A nanobody against the nucleoid-associated protein EG19_04065

The most distinctive residue at this site was one with no side chain: a glycine, the first of three in a row in a loop of the target. Nearby lay helices that mixed hydrophobic residues with many glutamates. The target was the nucleoid-associated protein EG19_04065 from Thermoanaerobaculum, and the binder was a nanobody of 124 residues.

The target sequence was: MKIQELLRQAQKAQESLQQQLSQLEVEGRAGGGLVVVRLNGLKELKGVSFEPSALTEADAELLAEMVKVAWEEAAREADAKAKGLLASMGLPGGLF

The starting nanobody was: QVQLQESGGGLVQTGGSLRLSCKASGRTLSDFLVAWSRQAPGKQREFVASIRWSNGSTYYSGSVKGRFTVSRDNAKETVYLQMNDLKPEDSAVYYCAAQNLRPSWGSDYSRLYWGRGTQVTVSS

Computed backbone of the complex, before any changes:
């Protein structure tokens, strides 16, 4: 098998993985839902939502901490979904 | 490590009241935001109410504000949800969650702990 064909197949697999990851959606929550952060599977930020009471009654320090925590939860979920996607593409889950 | 135990759920008539409890064990809640969420069959889990342990600040969803009250008992490491004027649409499994807003440096990546849930059923 030619080395150039192996490189072409690897590039196509990488592009397919990135496209599928970009279509995965995950969310993380802080305060049971006071703040919700949404990412895609590439951990690109898709949105941040607030319960109205968080905006009127929480101070800026608390809101900032809740966004950070919600983002971290969403990022862990993105990693978990990426691992499952790799397995479904024929890559062993044990490569994690 | 935090373990959460909900209690106080049950069957109640429309217009009635229930008080849910969420008892925490394992570590103190001083840096935590403790929240109640609920999930009805076929629906997404939704925010109900929360309390910031350090200063007692409370937050409510619009659907329960004025009817529900969240509170805490520092000595018992317990959070309560007093639910008044209950409606059939309040029927759900109610979950307690505790979220560490300031995790310690280093190794503990878990910031969120969930209880097992308690069923609330409001009959018409």
């Amino acid at each position: 098998m030619k080395i150039q064909e192996l490189l072409r197949q690897a590039q196509k697999a990488q592009e397919s993985l990135q496209q599928q990851l970009s279509q995965l959606e995950v969310e993380g929550r802080a305060g049971g839902g006071l703040v919700v952060v949404r990412l895609n599977g590439l951990k690109e930020l898709k949105g941040v939502s607030f319960e109205p009471s968080a905006l009127t009654e929480a101070d800026a320090e608390l809101l900032a901490e809740m966004v950070k925590v919600a983002w971290e939860e969403a990022a862990r979920e993105a990693d978990a979904k990426a691992k499952g996607l790799l397995a479904s593409m024929g890559l062993p889950g044990g490569l994690f | 490590q935090v373990q959460l135990q909900e209690s106080g759920g049950g069957l109640v008539q429309t217009g009635g009241s229930l008080r849910l409890s969420c008892k925490a064990s394992g570590r103190t809640l001083s840096d935590f935001l403790v929240a109640w969420s609920r999930q009805a069959p076929g629906k997404q889990r939704e925010f109900v109410a929360s309390i910031r342990w350090s200063n007692g600040s409370t937050y409510y969803s619009g659907s329960v504000k004025g009817r529900f009250t969240v509170s805490r008992d520092n000595a018992k490491e317990t959070v309560y949800l007093q639910m008044n004027d209950l409606k059939p649409e309040d029927s759900a499994v109610y979950y307690c969650a505790a979220q560490n807003l300031r995790p310690s440096w280093g190794s503990d990546y878990s910031r969120l702990y969930w209880g097992r849930g308690t069923q609330v059923t409001v009959s018409s």

Every structure and binding effect described here was inferred by computation, and none was observed. Residues were numbered sequentially along each chain, without an antibody numbering scheme. At each step, a script made one or more swaps in the best design so far, which we will call the parent.

We began with S50R in CDR2, together with Y109S and L112F in CDR3. The starting nanobody had no reliable placement on the target, so the old residues had no known partners. The variant showed poorer predicted binding and was dropped. It had no reliable placement either, leaving no contacts to explain the decline.

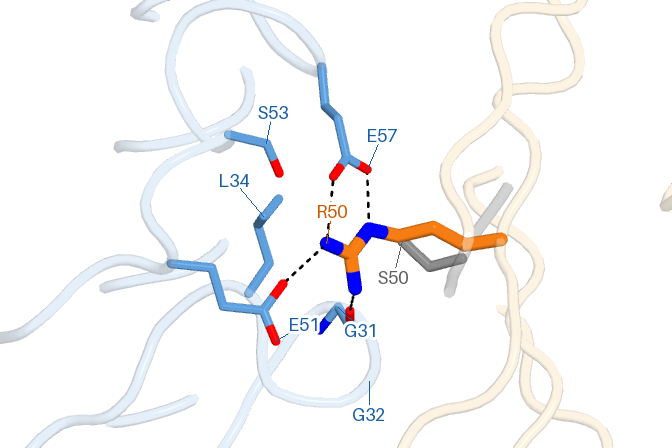
S50R near target G31, G32, L34 and E51, with the old side chain in gray, the new in orange and target residues in blue. Dashes in these pictures mark polar contacts in a single prediction; the description keeps to bonds found in a majority of the models.

The second step combined L33P in CDR1 with S50G and Y59S in CDR2, again replacing residues with no assigned contacts. Predicted affinity was lower than the parent's. The pose remained uncertain, and although proline and glycine both alter backbone flexibility, no single swap could be blamed.

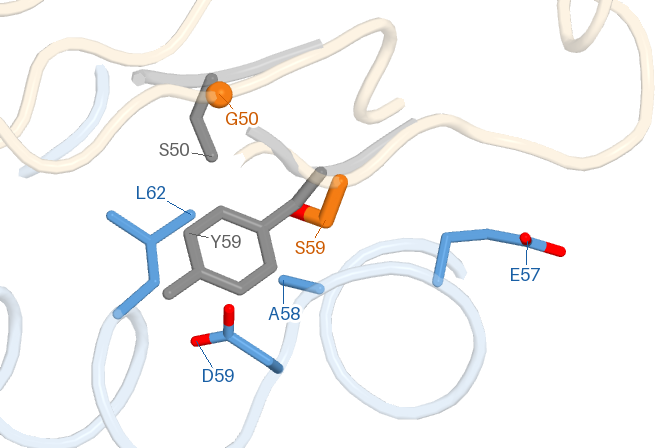
Y59S and S50G near target E57, A58, D59 and L62, with the old binder laid onto the new pose.

Next, S50G was joined by N100P and Y109W in CDR3, all at positions without known partners. This variant seemed, in the model, to bind about as strongly as the parent. Neither a stiffer loop residue nor a larger aromatic ring had settled the pose, and we kept the starting design.

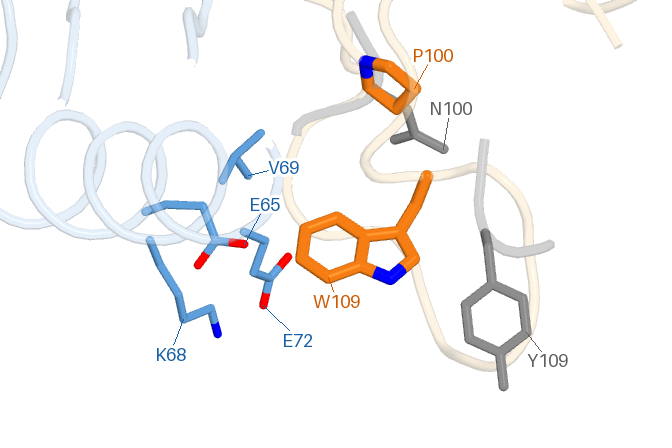
Y109W and N100P near target E65, K68, V69 and E72, with the old binder laid onto the new pose.

R111E then reversed the charge of a CDR3 residue whose contacts were unknown. In the calculations, the swap appeared to be neutral, and it was not kept. With the placement still unresolved, this said little about which charge the target preferred.

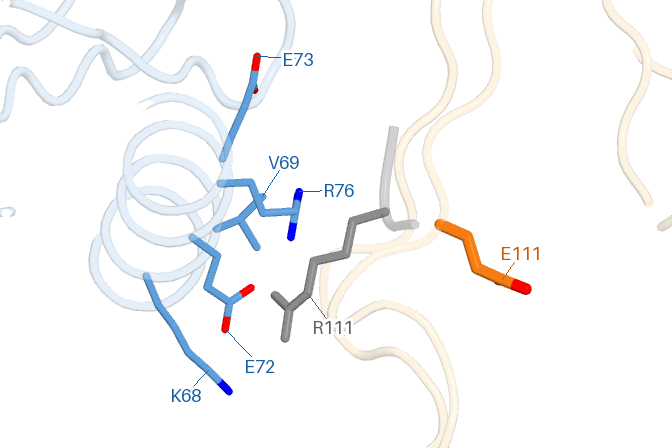
R111E near target K68, V69, E72, E73 and R76.

The fifth step took Y59S alone, removing a CDR2 ring that had no established partner. The variant's predicted grip on the target was looser than before. That hinted that the tyrosine was useful, although there was no dependable pose to show how.

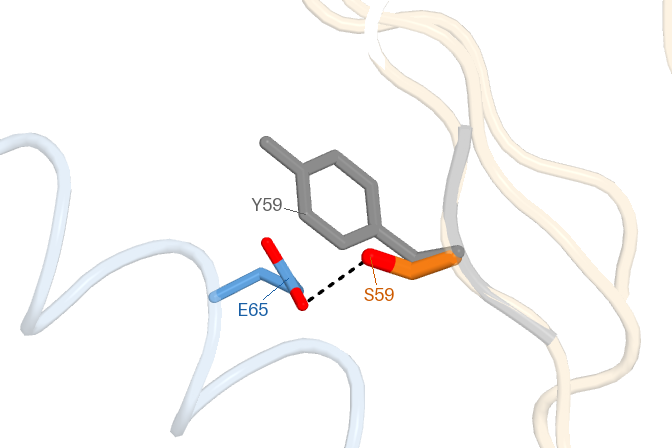
Y59S near target E65, with the old binder laid onto the new pose.

Then came S54N in CDR2 with L101D and W105R in CDR3, where the old contacts were likewise undefined. The computed effect on binding was negative. Trading two hydrophobic side chains for charged ones may have been costly, but the variant gave no trustworthy interface against which to check that idea.

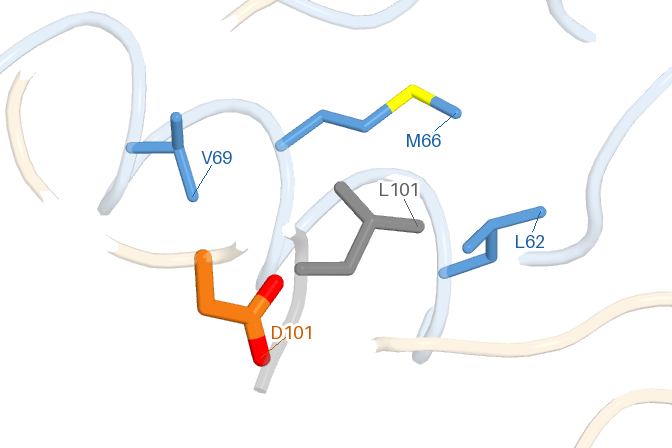
L101D near target L62, M66 and V69.

N100L replaced a polar CDR3 residue, of no known contact, with a hydrophobic one of similar size. The variant showed unchanged predicted binding. It still lacked a definite pose, and the starting design remained the parent.

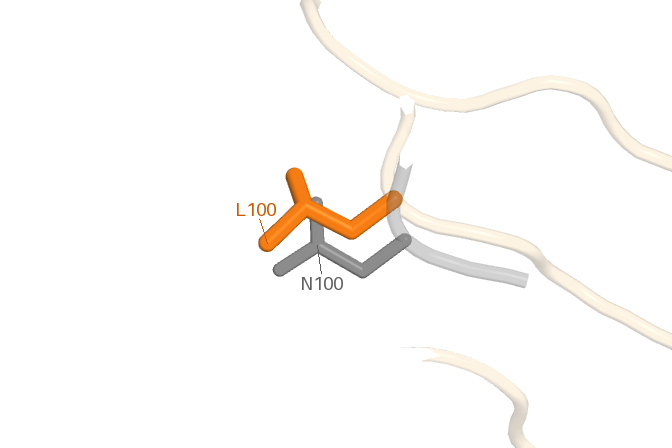
N100L, with no target residue close enough to be drawn.

The eighth step was S50T, which added a methyl group to a CDR2 serine with no assigned partner. Predicted affinity was far higher than the parent's, and this variant became the new parent. A credible pose now emerged, in which binder T50 hydrogen-bonded to the backbone of target G31 and rested against G31 and L34.

Why might so small a change have mattered? Glycine leaves its backbone exposed, so a short side chain can reach it. Threonine kept serine's hydroxyl while adding nonpolar surface and a branch that restricts its motion, plausibly letting it bond and pack at once. The arginine and glycine tried earlier, alongside other swaps, offered no such combination.

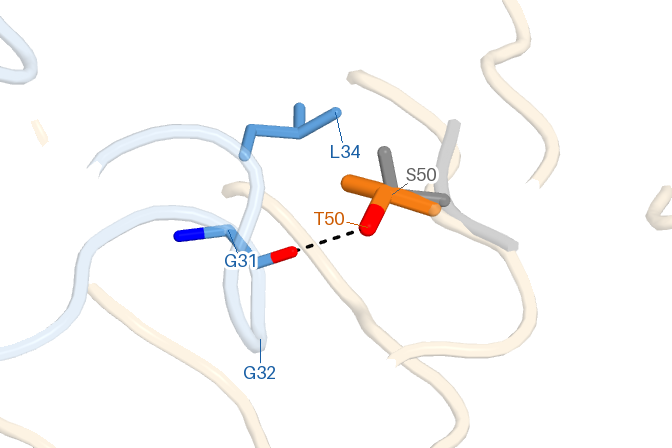
S50T near target G31, G32 and L34.

On that parent, we tried Y59L with L101N. Binder Y59 had lain against target L34, E57 and A58, while binder L101 had leaned on target E65. The variant seemed, by prediction, to bind far less strongly than the parent and was discarded. The pose became uncertain again. Losing the broad ring, making position 101 polar, or both could have removed necessary packing.

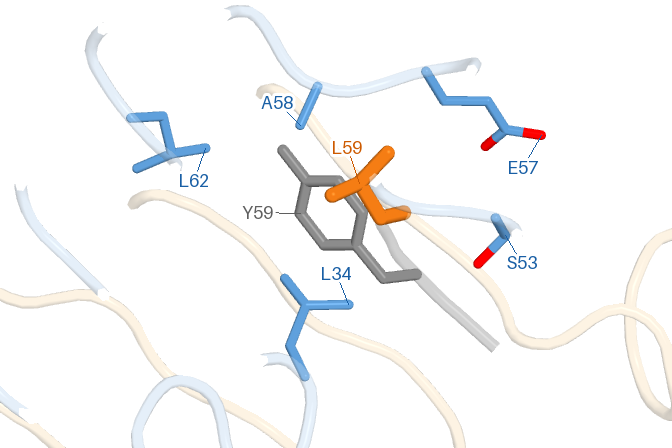
Y59L near target L34, S53, E57, A58 and L62.

The tenth step paired Y59F with R111S. The tyrosine had touched target L34, E57 and A58, and the arginine had only grazed target E73. In the calculations, the pair appeared to boost binding, and both swaps were carried forward. Binder F59 kept the tyrosine's partners and added target S53 and L62, while binder S111 hydrogen-bonded to target E73 and R76. Binder Q99 lost contact with target V69.

Without its hydroxyl, the ring may have nestled better between the target's leucines, and serine may have been more comfortable than arginine beside target R76. This step alone could not divide the credit.

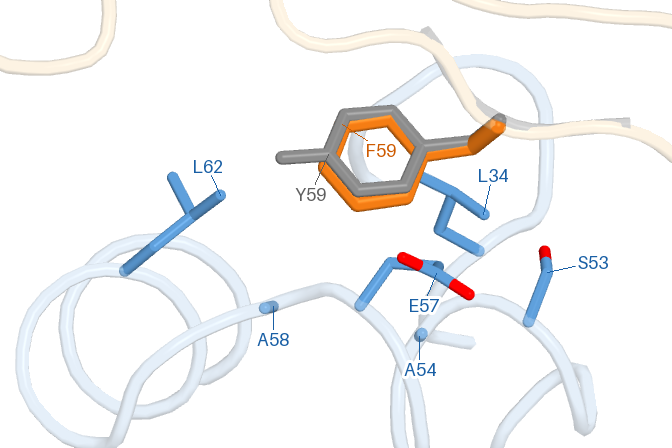
Y59F near target L34, S53, A54, E57, A58 and L62.

L33Y next enlarged a CDR1 leucine that had sat against target G31 and M66. The variant's predicted grip was far looser than before, so the leucine stayed. The tyrosine touched target L62 and M66 but no longer G31. Elsewhere, binder A35 left target G31, binder R45 lost its backbone hydrogen bond to target R29, and binder R52 left target L62. Binder K65 gained a salt bridge to target E57, and binder L101 reached target V69, evidently without compensating. The bulkier ring probably levered the nanobody away from the glycine loop.

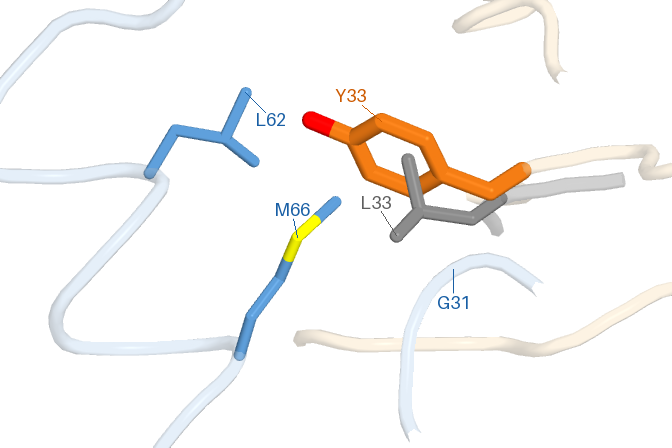
L33Y near target G31, L62 and M66.

The twelfth step combined F59Y, Q99H and S111K. Binder F59 had occupied the patch around target L34 and L62, and S111 had bonded to target E73 and R76. Binder Q99 had hydrogen-bonded to the backbone of target R29 and G31 while touching A30. The computed effect on binding was strongly negative, and no reliable pose survived. Histidine may have been unable to reproduce glutamine's backbone bonds, but all three swaps disturbed contact points, so the cause stayed open.

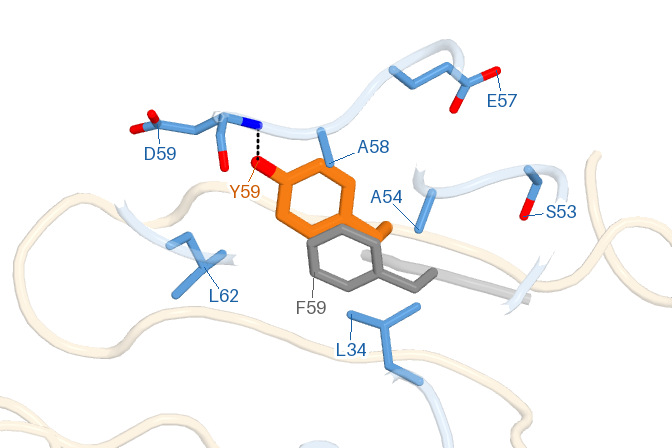
F59Y near target L34, S53, E57, A58 and L62.

We then tried L33K, Q99W and R102K. Binder L33 had touched target G31 and M66, Q99 had held the backbone of target R29 and G31, and R102 had formed a salt bridge with target E61. The variant showed far poorer predicted binding and could no longer be placed with confidence. A charge beside the target's methionine and a large ring against its glycine loop were both plausible culprits. R102K preserved the charge, but its own effect was unknown.

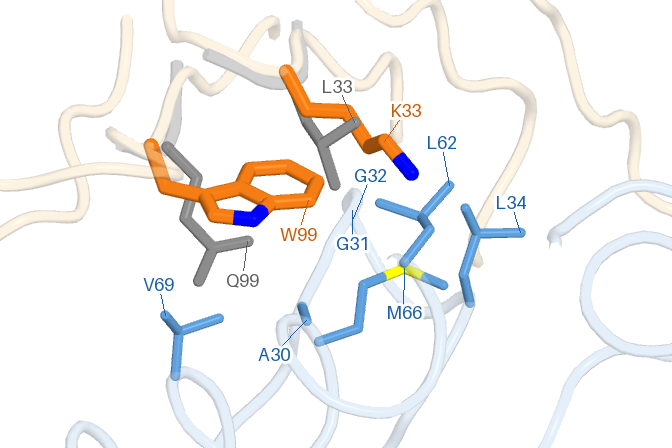
Q99W and L33K near target A30, G31, G32, L62 and M66, with the variant laid onto the earlier design's pose.

S110G removed the side chain of a CDR3 serine that had made no consistent contact. Predicted affinity was similar to the parent's, and the swap was not kept. The glycine just brushed target R76, while binder F47 left target G33 and binder S111 lost its bonds to target E73 and R76. Those bonds were apparently dispensable, or their loss was offset in some way the contacts did not reveal.

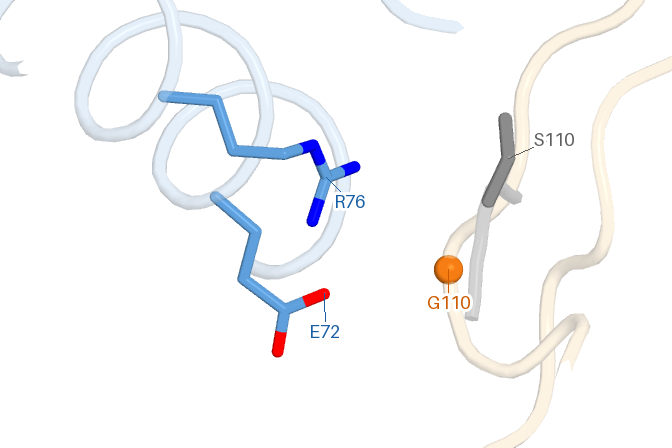
S110G near target E72 and R76, with the old binder laid onto the new pose.

The fifteenth step joined V34M in CDR1 to W105G in CDR3, neither old residue having steadily touched the target. The variant seemed, in the model, to bind about as strongly as the parent, which stayed in place. The new residues made no steady contact either, which probably explained the tolerance. Elsewhere, gains and losses seemed to balance. Binder S37 bonded to the backbone of target G32, the backbone of binder S107 bonded to target R76, and binder Q99 reached target V69. Meanwhile binder A35 left target G31, and binder S111 released target R76.

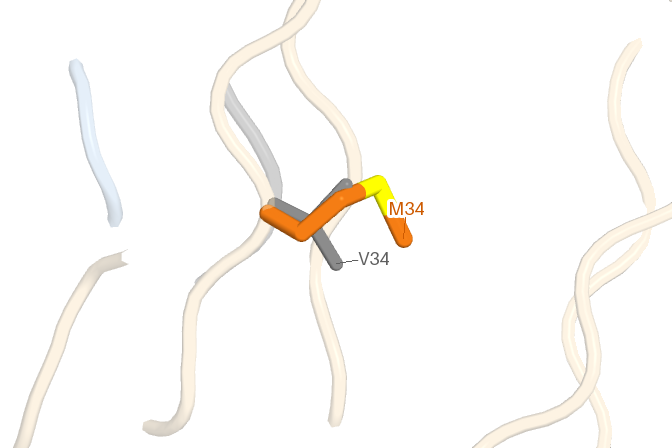
V34M, with no target residue close enough to be drawn.

F59Y on its own then restored the hydroxyl to the ring that had touched target L34, S53, E57, A58 and L62. In the calculations, the swap appeared to compromise binding, and phenylalanine was retained. The tyrosine gave up target S53 and L62, and binder S111 lost its bond to target E73. This isolated the ring's contribution and supported the idea that the hydroxyl prevented a snug fit in this partly hydrophobic patch.

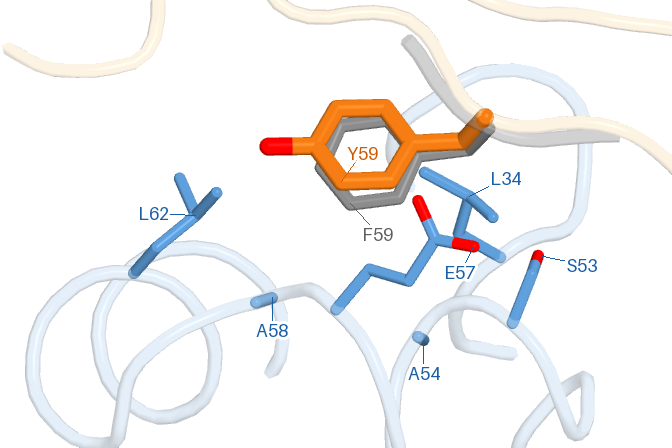
F59Y near target L34, S53, A54, E57, A58 and L62.

Next came L33I with Q99K. The leucine had packed against target G31 and M66, and the glutamine had touched target A30 and bonded to the backbone of R29 and G31. The variant's predicted grip was far looser than before, with no dependable pose. Isoleucine branches closer to the backbone than leucine, and lysine cannot both donate and accept hydrogen bonds as glutamine can. Either difference might have spoiled the close fit to the target's loop.

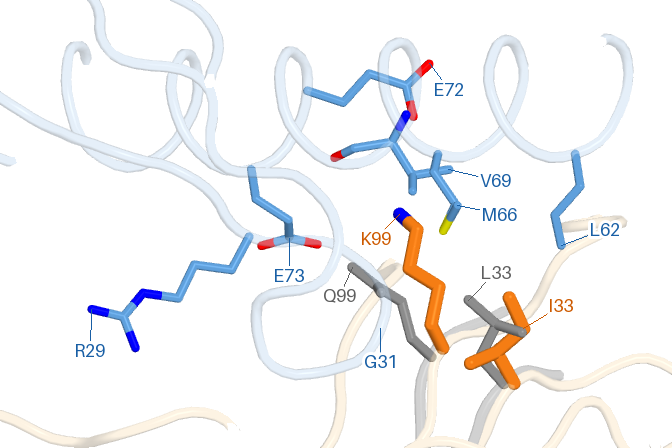
Q99K and L33I near target R29, G31, L62, M66 and V69.

The eighteenth step made three swaps in CDR3: N100M, S110G and L112P. Binder N100 had grazed target V69, S110 had lacked a steady partner, and L112 had rested on target E73. The computed effect on binding was positive, and all three were kept. Binder M100 still only grazed target V69, G110 lightly touched V69, E72 and E73, and P112 remained on E73. The clearest gain was at binder Y109, which now packed against target V69 and E72. In exchange, binder R45 lost its backbone bond to target R29, F47 left target G33, and Q99 left target A30.

Glycine and proline may have reshaped the loop to bring the tyrosine against the helix. S110G alone had been neutral, so the gain presumably needed at least one of its companions.

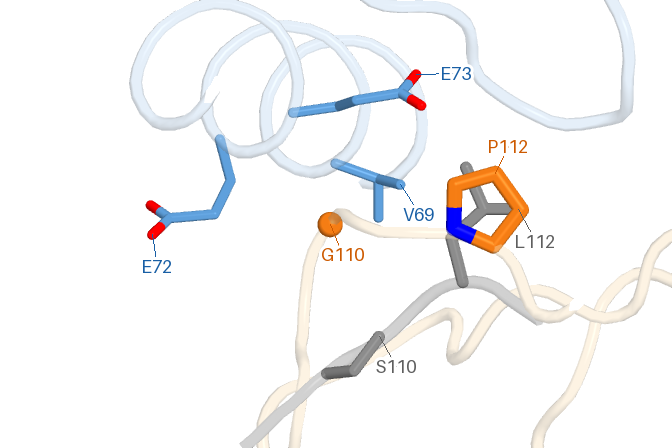
L112P and S110G near target V69, E72 and E73.

That variant was the best overall, carrying S50T, Y59F, N100M, S110G, R111S and L112P. It was predicted to bind far better than the start, with a moderately confident interface.

Its sequence was: QVQLQESGGGLVQTGGSLRLSCKASGRTLSDFLVAWSRQAPGKQREFVATIRWSNGSTFYSGSVKGRFTVSRDNAKETVYLQMNDLKPEDSAVYYCAAQMLRPSWGSDYGSPYWGRGTQVTVSS

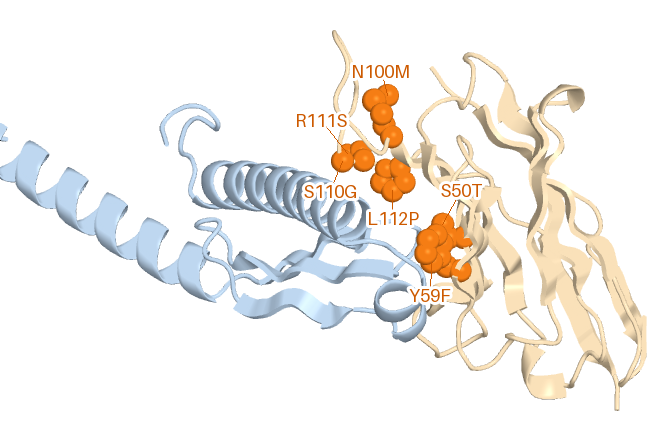
The final complex, with the target in pale blue, the binder in pale orange and the side chains that differ from the start as orange spheres.

So what did this target want? Above all, the predictions favored a close fit to its glycine loop. That meant threonine at binder position 50, bonding to the backbone of target G31 and packing against L34, and leucine at 33, lying against target G31 and M66. Glutamine at 99 bonded to the backbone of target R29 and G31, although it was never varied alone. Binder A35 and F47 completed the packing around the loop.

Beside the loop, the predictions favored an aromatic ring without a hydroxyl at binder position 59, spanning target L34, A58 and L62. Along the target's helix, the final model placed binder L101 against L62 and E65, R102 in a salt bridge with E61, Y109 against V69 and E72, S111 in a hydrogen bond with R76, and P112 on E73, though their separate contributions were not established.

The predictions argued against tyrosine at binder positions 33 and 59. More tentatively, because the swaps came in groups, they argued against replacing Q99 or putting a polar residue at 101. They favored compact side chains against the exposed backbone, with hydrophobic packing alongside.